# Designing a minibinder for 7-cyano-7-deazaguanine reductase

The target, a bacterial NADPH-dependent 7-cyano-7-deazaguanine reductase: MDQKEYTQDLQALGSHTDYPTRPDISILECFPNPSPGSDYSIRFDCPEFTSMCPVTGQPDYGRFEFEYEPDELCLESKSLKLYLFSFRNEAAFWEELSNRIADDLFTLLKPHSLRLTGYMNPRGAISITTTVRRGRSASER

The starting binder, 66 residues long: SKRERIDALLDEFFEAMGYYMAEMEGLWQAYEETGDEEYLRRHNEMNAEMDAYMADFLRKLAEAKQ

Structure prediction before any mutation:
């Protein structure tokens, strides 16, 4: 653990709750589904994602595609952008991030189903694509 | 109004965030592809600019909420 991170932890005890310094489900916001009886899906293309590699300390760059079938709630798009940005300094494996993000979205939105696909940019000519699914799609219901 | 100032700050922040993220991703990819340390230097310089922008944004947001 480098000295900068240790010193940062000691000073991070401040009260800045509306600045997303770390990931938290509470950053995400939702609103009532305007078409509650409709069978439809909503897709977000999230092209600007970065986090830190926990092994090397170097940045990982990538993007997410998020699609869900709403029940009672829809996701507010600006809150999603803030939420994803909050991972900027998070040291975690791509597989872990993908599952955590999907879990937060599923917990908040309580959709019929969701799918989150994460595309990590190549490192050493290898790229990782993760696909996380929660709930049951309309065809399974 | 207070609400209008806060909304303007948020819109400006999101626009700047998009710019910095896209530019930094491109610089990092160029560094990965070429090994040219100039791309790494520019990436880190832009990351520092983004950090400074965020500090300034937080100050302005706090002032707008007063």
């Amino acid at each position: 653990m480098d000295q900068k991170e240790y010193t940062q932890d000691l000073q991070a005890l401040g009260s800045h709750t509306d600045y997303p310094t770390r990931p938290d489900i509470s950053i995400l916001e939702c609103f009532p589904n305007p078409s509650p009886g409709s069978d439809y899906s909503i897709r977000f293309d999230c092209p600007e994602f970065t986090s830190m590699c926990p092994v090397t300390g170097q940045p990982d760059y990538g993007r997410f595609e998020f699609e869900y079938e709403p029940d009672e709630l829809c996701l507010e798009s600006k809150s999603l952008k803030l939420y994803l940005f909050s991972f900027r300094n998070e040291a975690a494996f791509w597989e872990e991030l993908s599952n955590r993000i999907a879990d937060d979205l599923f917990t908040l939105l309580k959709p019929h189903s969701l799918r989150l696909t994460g595309y990590m940019n190549p490192r050493g000519a290898i790229s990782i694509t993760t696909t996380v699914r929660r709930g049951r799609s309309a065809s399974e219901r | 109004s207070k609400r209008e100032r806060i909304d303007a700050l948020l819109d400006e922040f999101f626009e700047a965030m998009g710019y910095y993220m896209a530019e930094m991703e491109g610089l990092w990819q160029a560094y990965e592809e070429t090994g040219d340390e100039e791309y790494l230097r520019r990436h880190n310089e832009m990351n520092a600019e983004m950090d400074a922008y965020m500090a300034d944004f937080l100050r302005k947001l706090a002032e707008a909420k007063q």

The binder's two helices lie against a helical stretch of the target bearing K78, K81, L82, F85 and R88. The site extends over the target's strand residues T50, Q58, P59 and Y61 to nearby loops. All structures here are computed, and outcomes reflect predicted interface quality rather than measured affinity.

Each candidate is built from the best design so far, the incumbent, and compared with it. Substituted residues belong to the binder, and the partners they touch belong to the target.

## The first helix and the binder's tail

What follows from F to Y at position 14, M to G at 21 and K to F at 65? F14 rests on target K78, K81 and L82, M21 rests on E48, F49 and T50, and K65 has no lasting partner.

The candidate is predicted to weaken binding greatly, and the model cannot place it reliably. Glycine removes a packing side chain and tends to loosen helices, but any of the substitutions could be responsible.

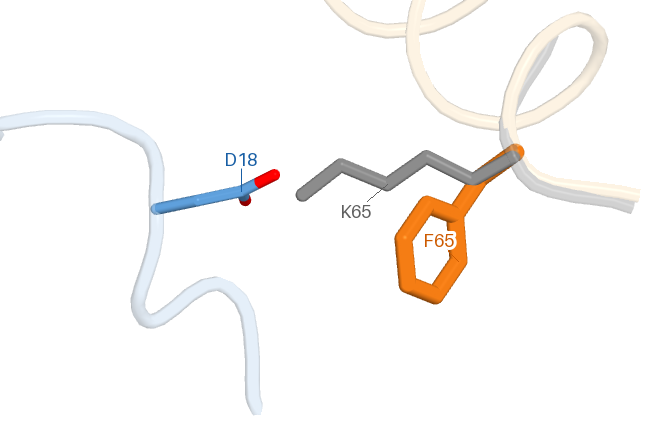
K to F at 65 near target D18, with the candidate overlaid on the earlier pose; old side chains are gray, new ones orange and target residues blue. Each close-up shows one of several predicted models, with close polar atoms joined by dashes; the discussion ignores those that don't recur across predictions.

How does the binder fare with M to W at 17, E to F at 25 and W to L at 28? M17 touches target K81 and F85, E25 touches Y61 and hydrogen-bonds to N121, and W28 covers Q58, P59 and Y61.

It is a poorer predicted binder, with a shifted pose. W17 meets T50, F85 and R88, F25 loses the hydrogen bond, and L28 reaches only Y61. Leucine may be too small to replace the broad tryptophan ring.

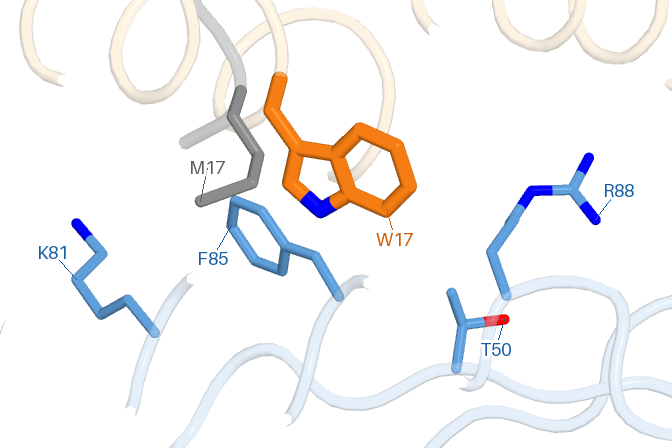
M to W at 17, with target T50, K81, F85 and R88.

What does F to R at position 13 do by itself? The phenylalanine lies against target F85.

This is a large predicted loss, with no dependable pose. A charged side chain is probably a poor fit for the nonpolar patch around target L82 and F85.

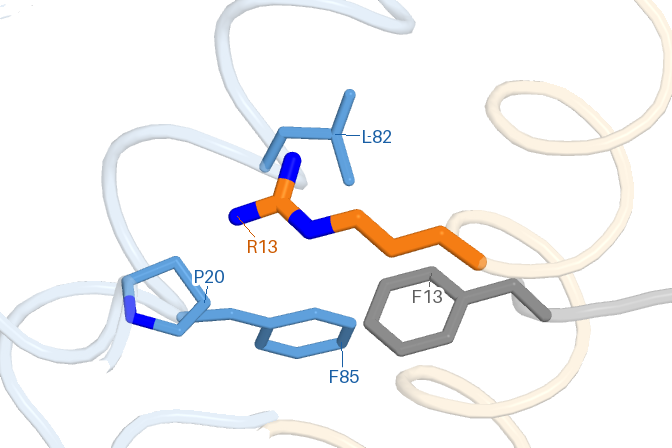
F to R at 13, with target P20, L82 and F85.

What about E to Q at 32 with K to Y at 65? E32 only grazes target R123 and G124, and K65 is unpaired.

Predicted binding is essentially unchanged. Q32 has no steady partner, while Y65 touches target G14 and hydrogen-bonds to the backbone of L10. These peripheral contacts seem to add little.

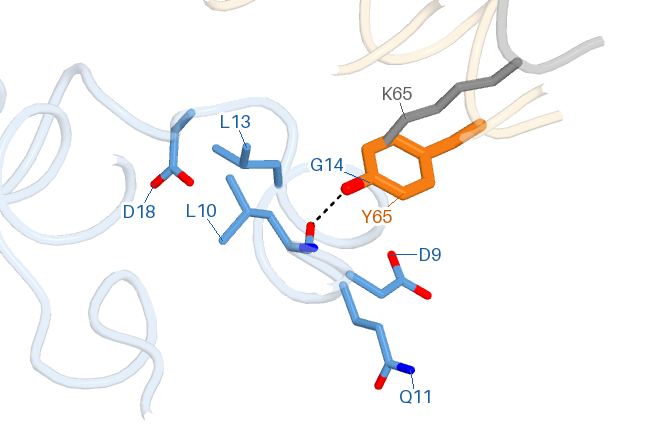
K to Y at 65, with target L10, G14 and their neighbors.

What comes of F to Y at 13, F to N at 14 and M to Y at 21? The old residues touch, respectively, target F85, the K78/K81/L82 cluster and the stretch from E48 to T50.

Predicted binding holds level, so the starting design stays. Y13 meets L82, and N14 keeps only K81, adding a backbone hydrogen bond. Y21 touches E48, F49 and Y61 and hydrogen-bonds to the backbones of F49 and G62, perhaps offsetting the packing lost at 14.

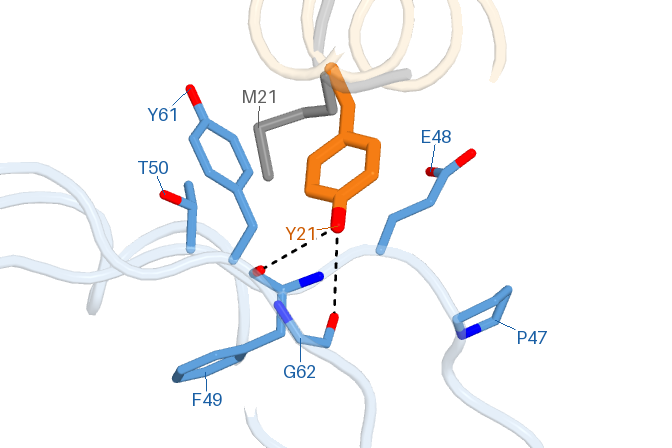
M to Y at 21, with target E48, F49, T50, Y61 and G62.

## Around target F85, R88 and Y61

What happens with H to K at 43, M to I at 50 and M to A at 54? H43 hydrogen-bonds to target Y61, both methionines touch F85, and M50 also touches R88.

The set is predicted to destabilize the complex. The pose moves, K43 trades the hydrogen bond for contact with P59, I50 keeps only R88, and A54 loses touch. Uncovering F85 is one plausible cost.

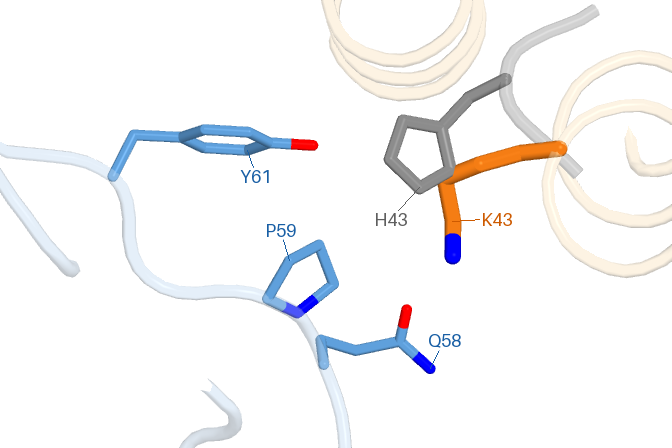
H to K at 43, with target Q58, P59 and Y61.

How does M to F at 50 fare alone? The methionine sits against target F85 and R88.

It is predicted to strengthen binding, and this candidate becomes the incumbent. F50 keeps the same partners, so the benefit may come from fit: a rigid ring can lie against both an aromatic ring and arginine's flat end.

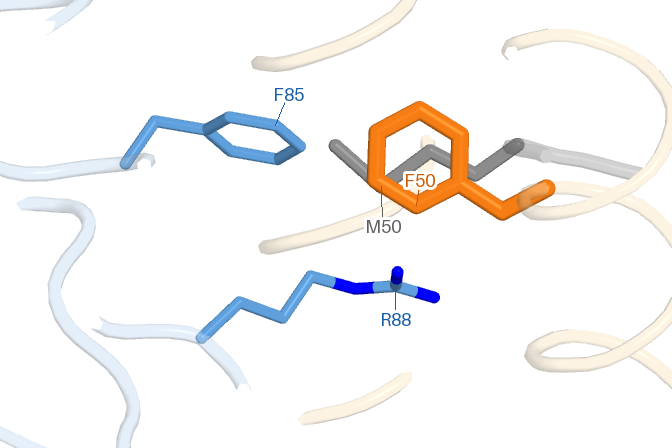
M to F at 50, with target F85 and R88.

What is the effect of M to E at 54? In the incumbent, M54 touches target P20 and F85.

Predicted binding stays about the same, and the substitution is not kept. E54 retains F85 and forms a salt bridge with R88, but the P20 contact goes, as does binder F13's contact with L82. These effects may cancel.

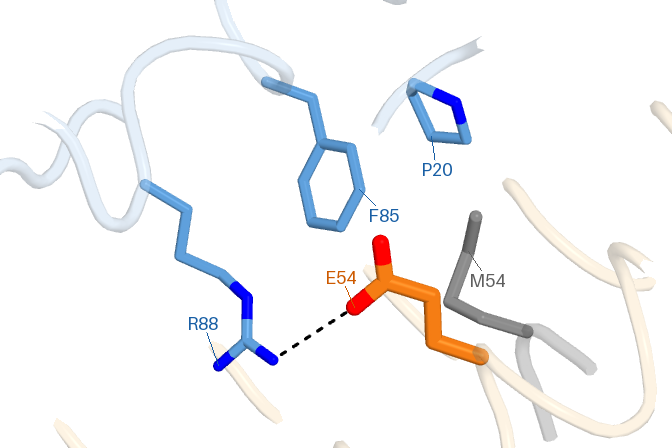
M to E at 54, with target P20, F85 and R88.

What do E to R at 25 and E to Q at 32 do together? E25 touches target Y61 and hydrogen-bonds to N121, while E32 now forms a salt bridge with R123.

They are predicted to diminish binding. R25 stays on Y61 and pairs with E48, but the links to N121 and R123 disappear. The new salt bridge apparently does not compensate in this design.

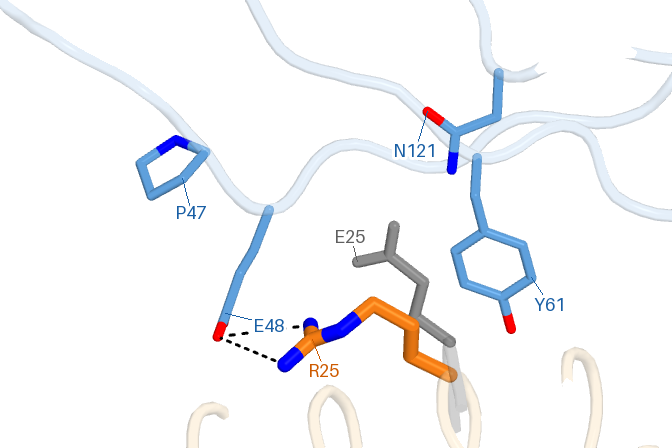
E to R at 25, with target P47, E48, Y61 and N121.

And E to Q at 32 with F to L at 50 and M to E at 54? E32 pairs with target R123, F50 touches F85 and R88, and M54 touches P20 and F85.

The result is a better predicted binder, and all three substitutions carry forward. Q32 is unpaired, L50 keeps F85 and R88, and E54 touches F85 while pairing with R88. The pose shifts, and binder D51 gains a hydrogen bond to N89. Since E54 alone made no difference, the benefit may lie in how the substitutions fit together.

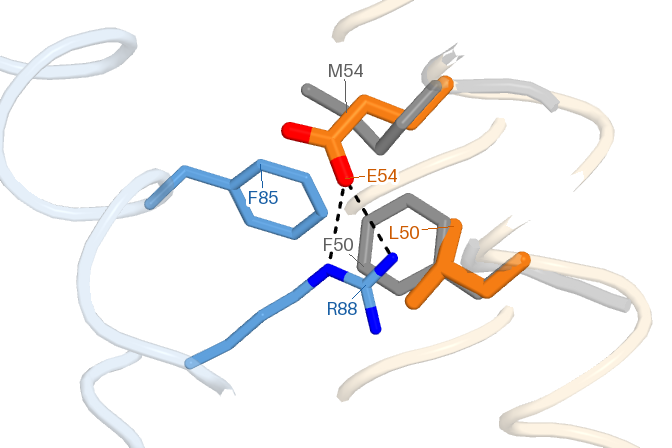
M to E at 54 and F to L at 50, with target F85 and R88 and the old binder overlaid on the new pose.

## Target L82 and the rim of the site

What follows from L to N at 10 and F to H at 13? L10 lies on target K78 and L82, and F13 on L82 and F85.

This is a predicted loss. In a shifted pose, N10 loses contact, H13 only brushes its partners, binder F14 leaves L82, and the salt bridge from binder E54 to R88 breaks. More polar side chains probably cover this patch poorly.

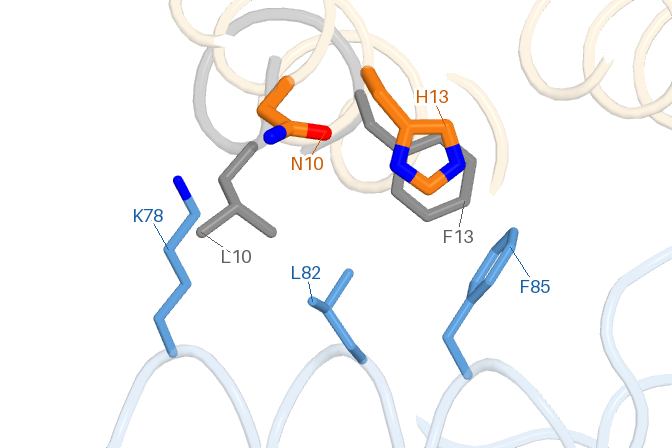
F to H at 13 and L to N at 10, with target K78, L82 and F85.

How about L to A at 58? The leucine rests on target Y19.

Predicted binding hardly changes, and L58 stays. A58 still touches Y19, and a shift brings binder F13 and E54 to that ring while other contacts lapse. Rearrangement may absorb the loss of bulk.

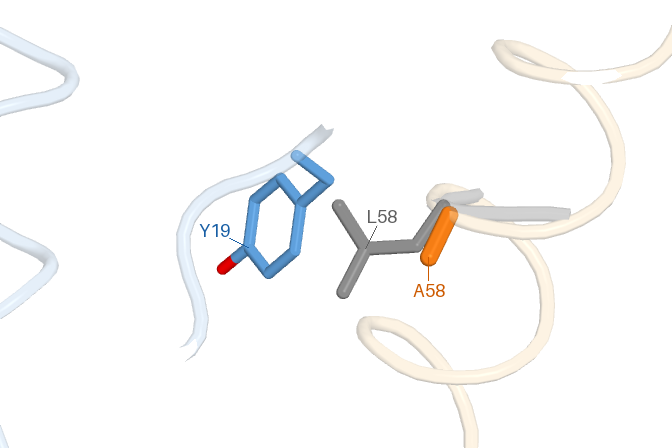
L to A at 58, with target Y19 and the old binder overlaid on the new pose.

What comes of W to M at 28, N to D at 47 and A to R at 55? W28 spans target Q58, P59 and Y61, N47 hydrogen-bonds to R88, and A55 has no partner.

The combination is predicted to weaken binding. M28 reaches only Y61, D47 forms a salt bridge and a backbone hydrogen bond with R88, and R55 stays unpaired. Binder D51 loses N89. As with L28, reduced coverage is a likely cause, though it is not isolated.

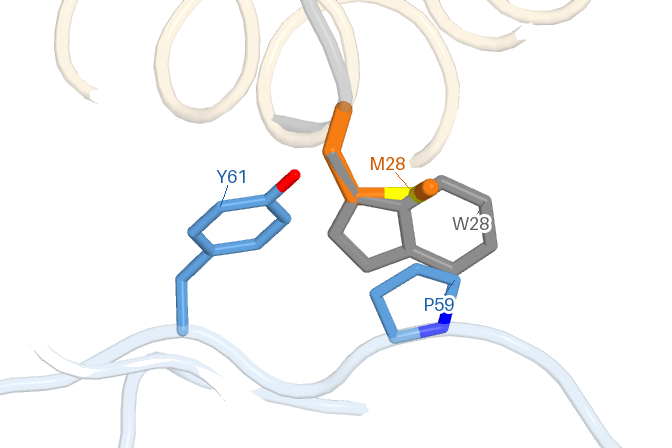
W to M at 28, with target P59 and Y61 and the old binder overlaid on the new pose.

What do D to S at 56 and A to L at 62 do? D56 makes no steady contact, and A62 skims target T17.

They leave predicted binding much as it was and are dropped. S56 remains unpaired, while L62 settles on T17, which may be too peripheral to matter.

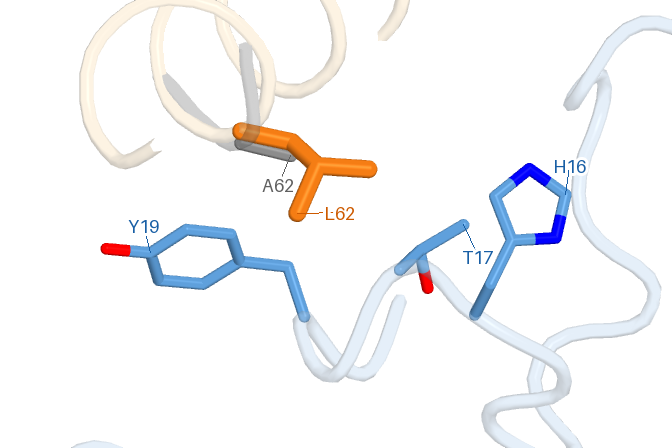
A to L at 62, with target H16, T17 and Y19 and the old binder overlaid on the new pose.

## From the helical patch to the strands

How do M to L at 21 and R to E at 59 fare? M21 touches target E48, F49, T50 and F85, while R59 brushes T17.

There is no clear predicted change, so the incumbent stands. L21 keeps E48 and F85, and E59 has no partner. Position 21 seems to accept several sizeable side chains.

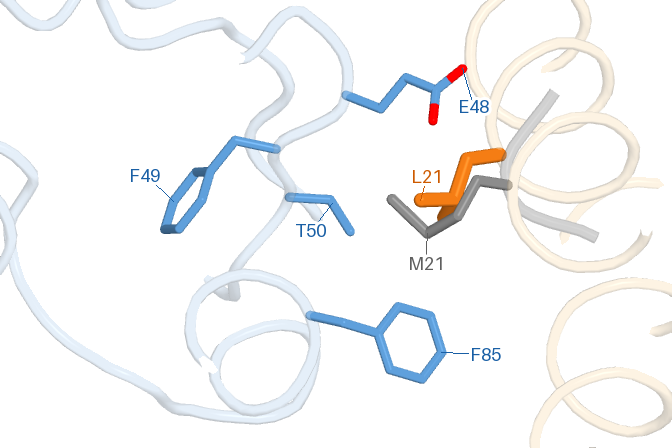
M to L at 21, with target E48, F49, T50 and F85.

What does N to D at 47 do alone? N47 hydrogen-bonds to target R88.

It is neutral for predicted binding and is not kept. D47 makes a salt bridge with R88, but binder D51 loses N89. With D51 and E54 already nearby, another acid may offer little. This also points away from D47 as the cause of the earlier loss with M28 and R55.

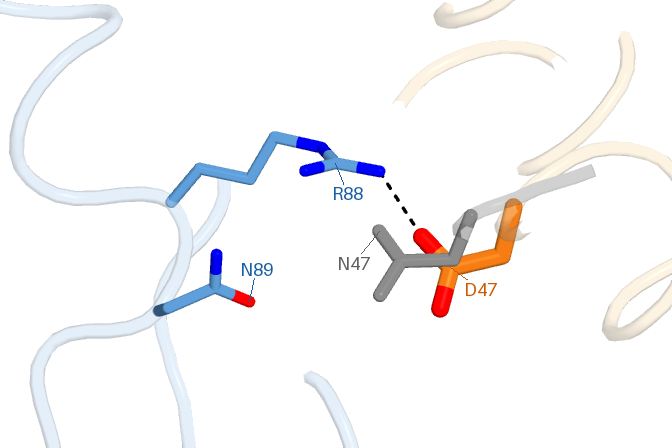
N to D at 47, with target R88 and N89.

What happens with F to L at 13, L to I at 50 and E to A at 54? All three old residues touch target F85. F13 also touches L82, and E54 pairs with R88.

The candidate is a far poorer predicted binder. L13 scarcely reaches L82, I50 keeps F85 and R88, and A54 touches only P20. Thinner packing and the missing salt bridge may compound each other.

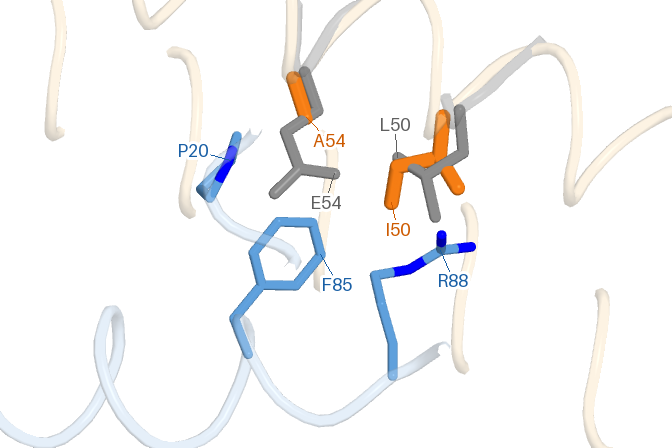
E to A at 54 and L to I at 50, with target P20, F85 and R88 and the old binder overlaid on the new pose.

What about E to R at 25 with A to V at 52? E25 touches target Y61 and hydrogen-bonds to N121, while A52 has no steady partner.

The pair is predicted to boost binding and enters the incumbent. R25 touches only Y61, and V52 stays off the target. Binder N47 gains a backbone hydrogen bond with R88, while binder M21 leaves E48 and F49. The contacts do not readily explain the gain, and R25 earlier accompanied a loss, so context seems to matter.

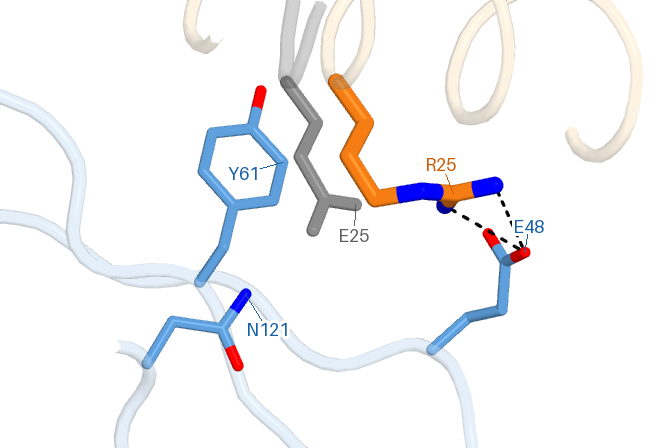
E to R at 25, with target E48, Y61 and N121.

## The whole interface

That candidate is the best overall. It has a confidently modelled interface and is a far better predicted binder than the start, from which it differs by R25, Q32, L50, V52 and E54.

Its sequence: SKRERIDALLDEFFEAMGYYMAEMRGLWQAYQETGDEEYLRRHNEMNAELDVYEADFLRKLAEAKQ

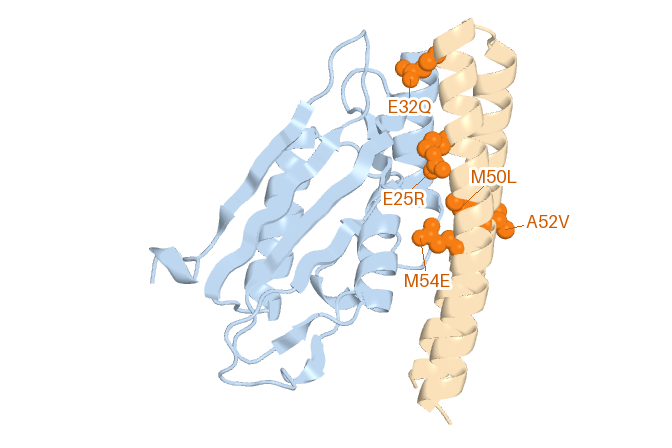
The final complex, with the target pale blue, the binder pale orange and side chains that differ from the start as orange spheres.

The predictions favor nonpolar cover over target K78, L82 and F85, supplied by binder L10, F13, F14 and M17, with binder D7 and D11 pairing with K78. Position 13 has the firmest evidence and appears to need a large, uncharged ring: arginine alone brings a large predicted loss, and histidine and leucine occur only in poorer candidates.

Around target R88 and N89, the predictions favor leucine or phenylalanine at binder position 50, surrounded by polar N47, D51 and E54. Across target Q58, P59 and Y61, they favor the broad ring of binder W28, with H43 hydrogen-bonding to Y61.

Smaller side chains at 28, glycine at 21 and isoleucine at 50 with alanine at 54 look best avoided, though each is tested only alongside other substitutions. Extra contacts from the binder's tail, or another acid beside target R88, bring no clear predicted gain.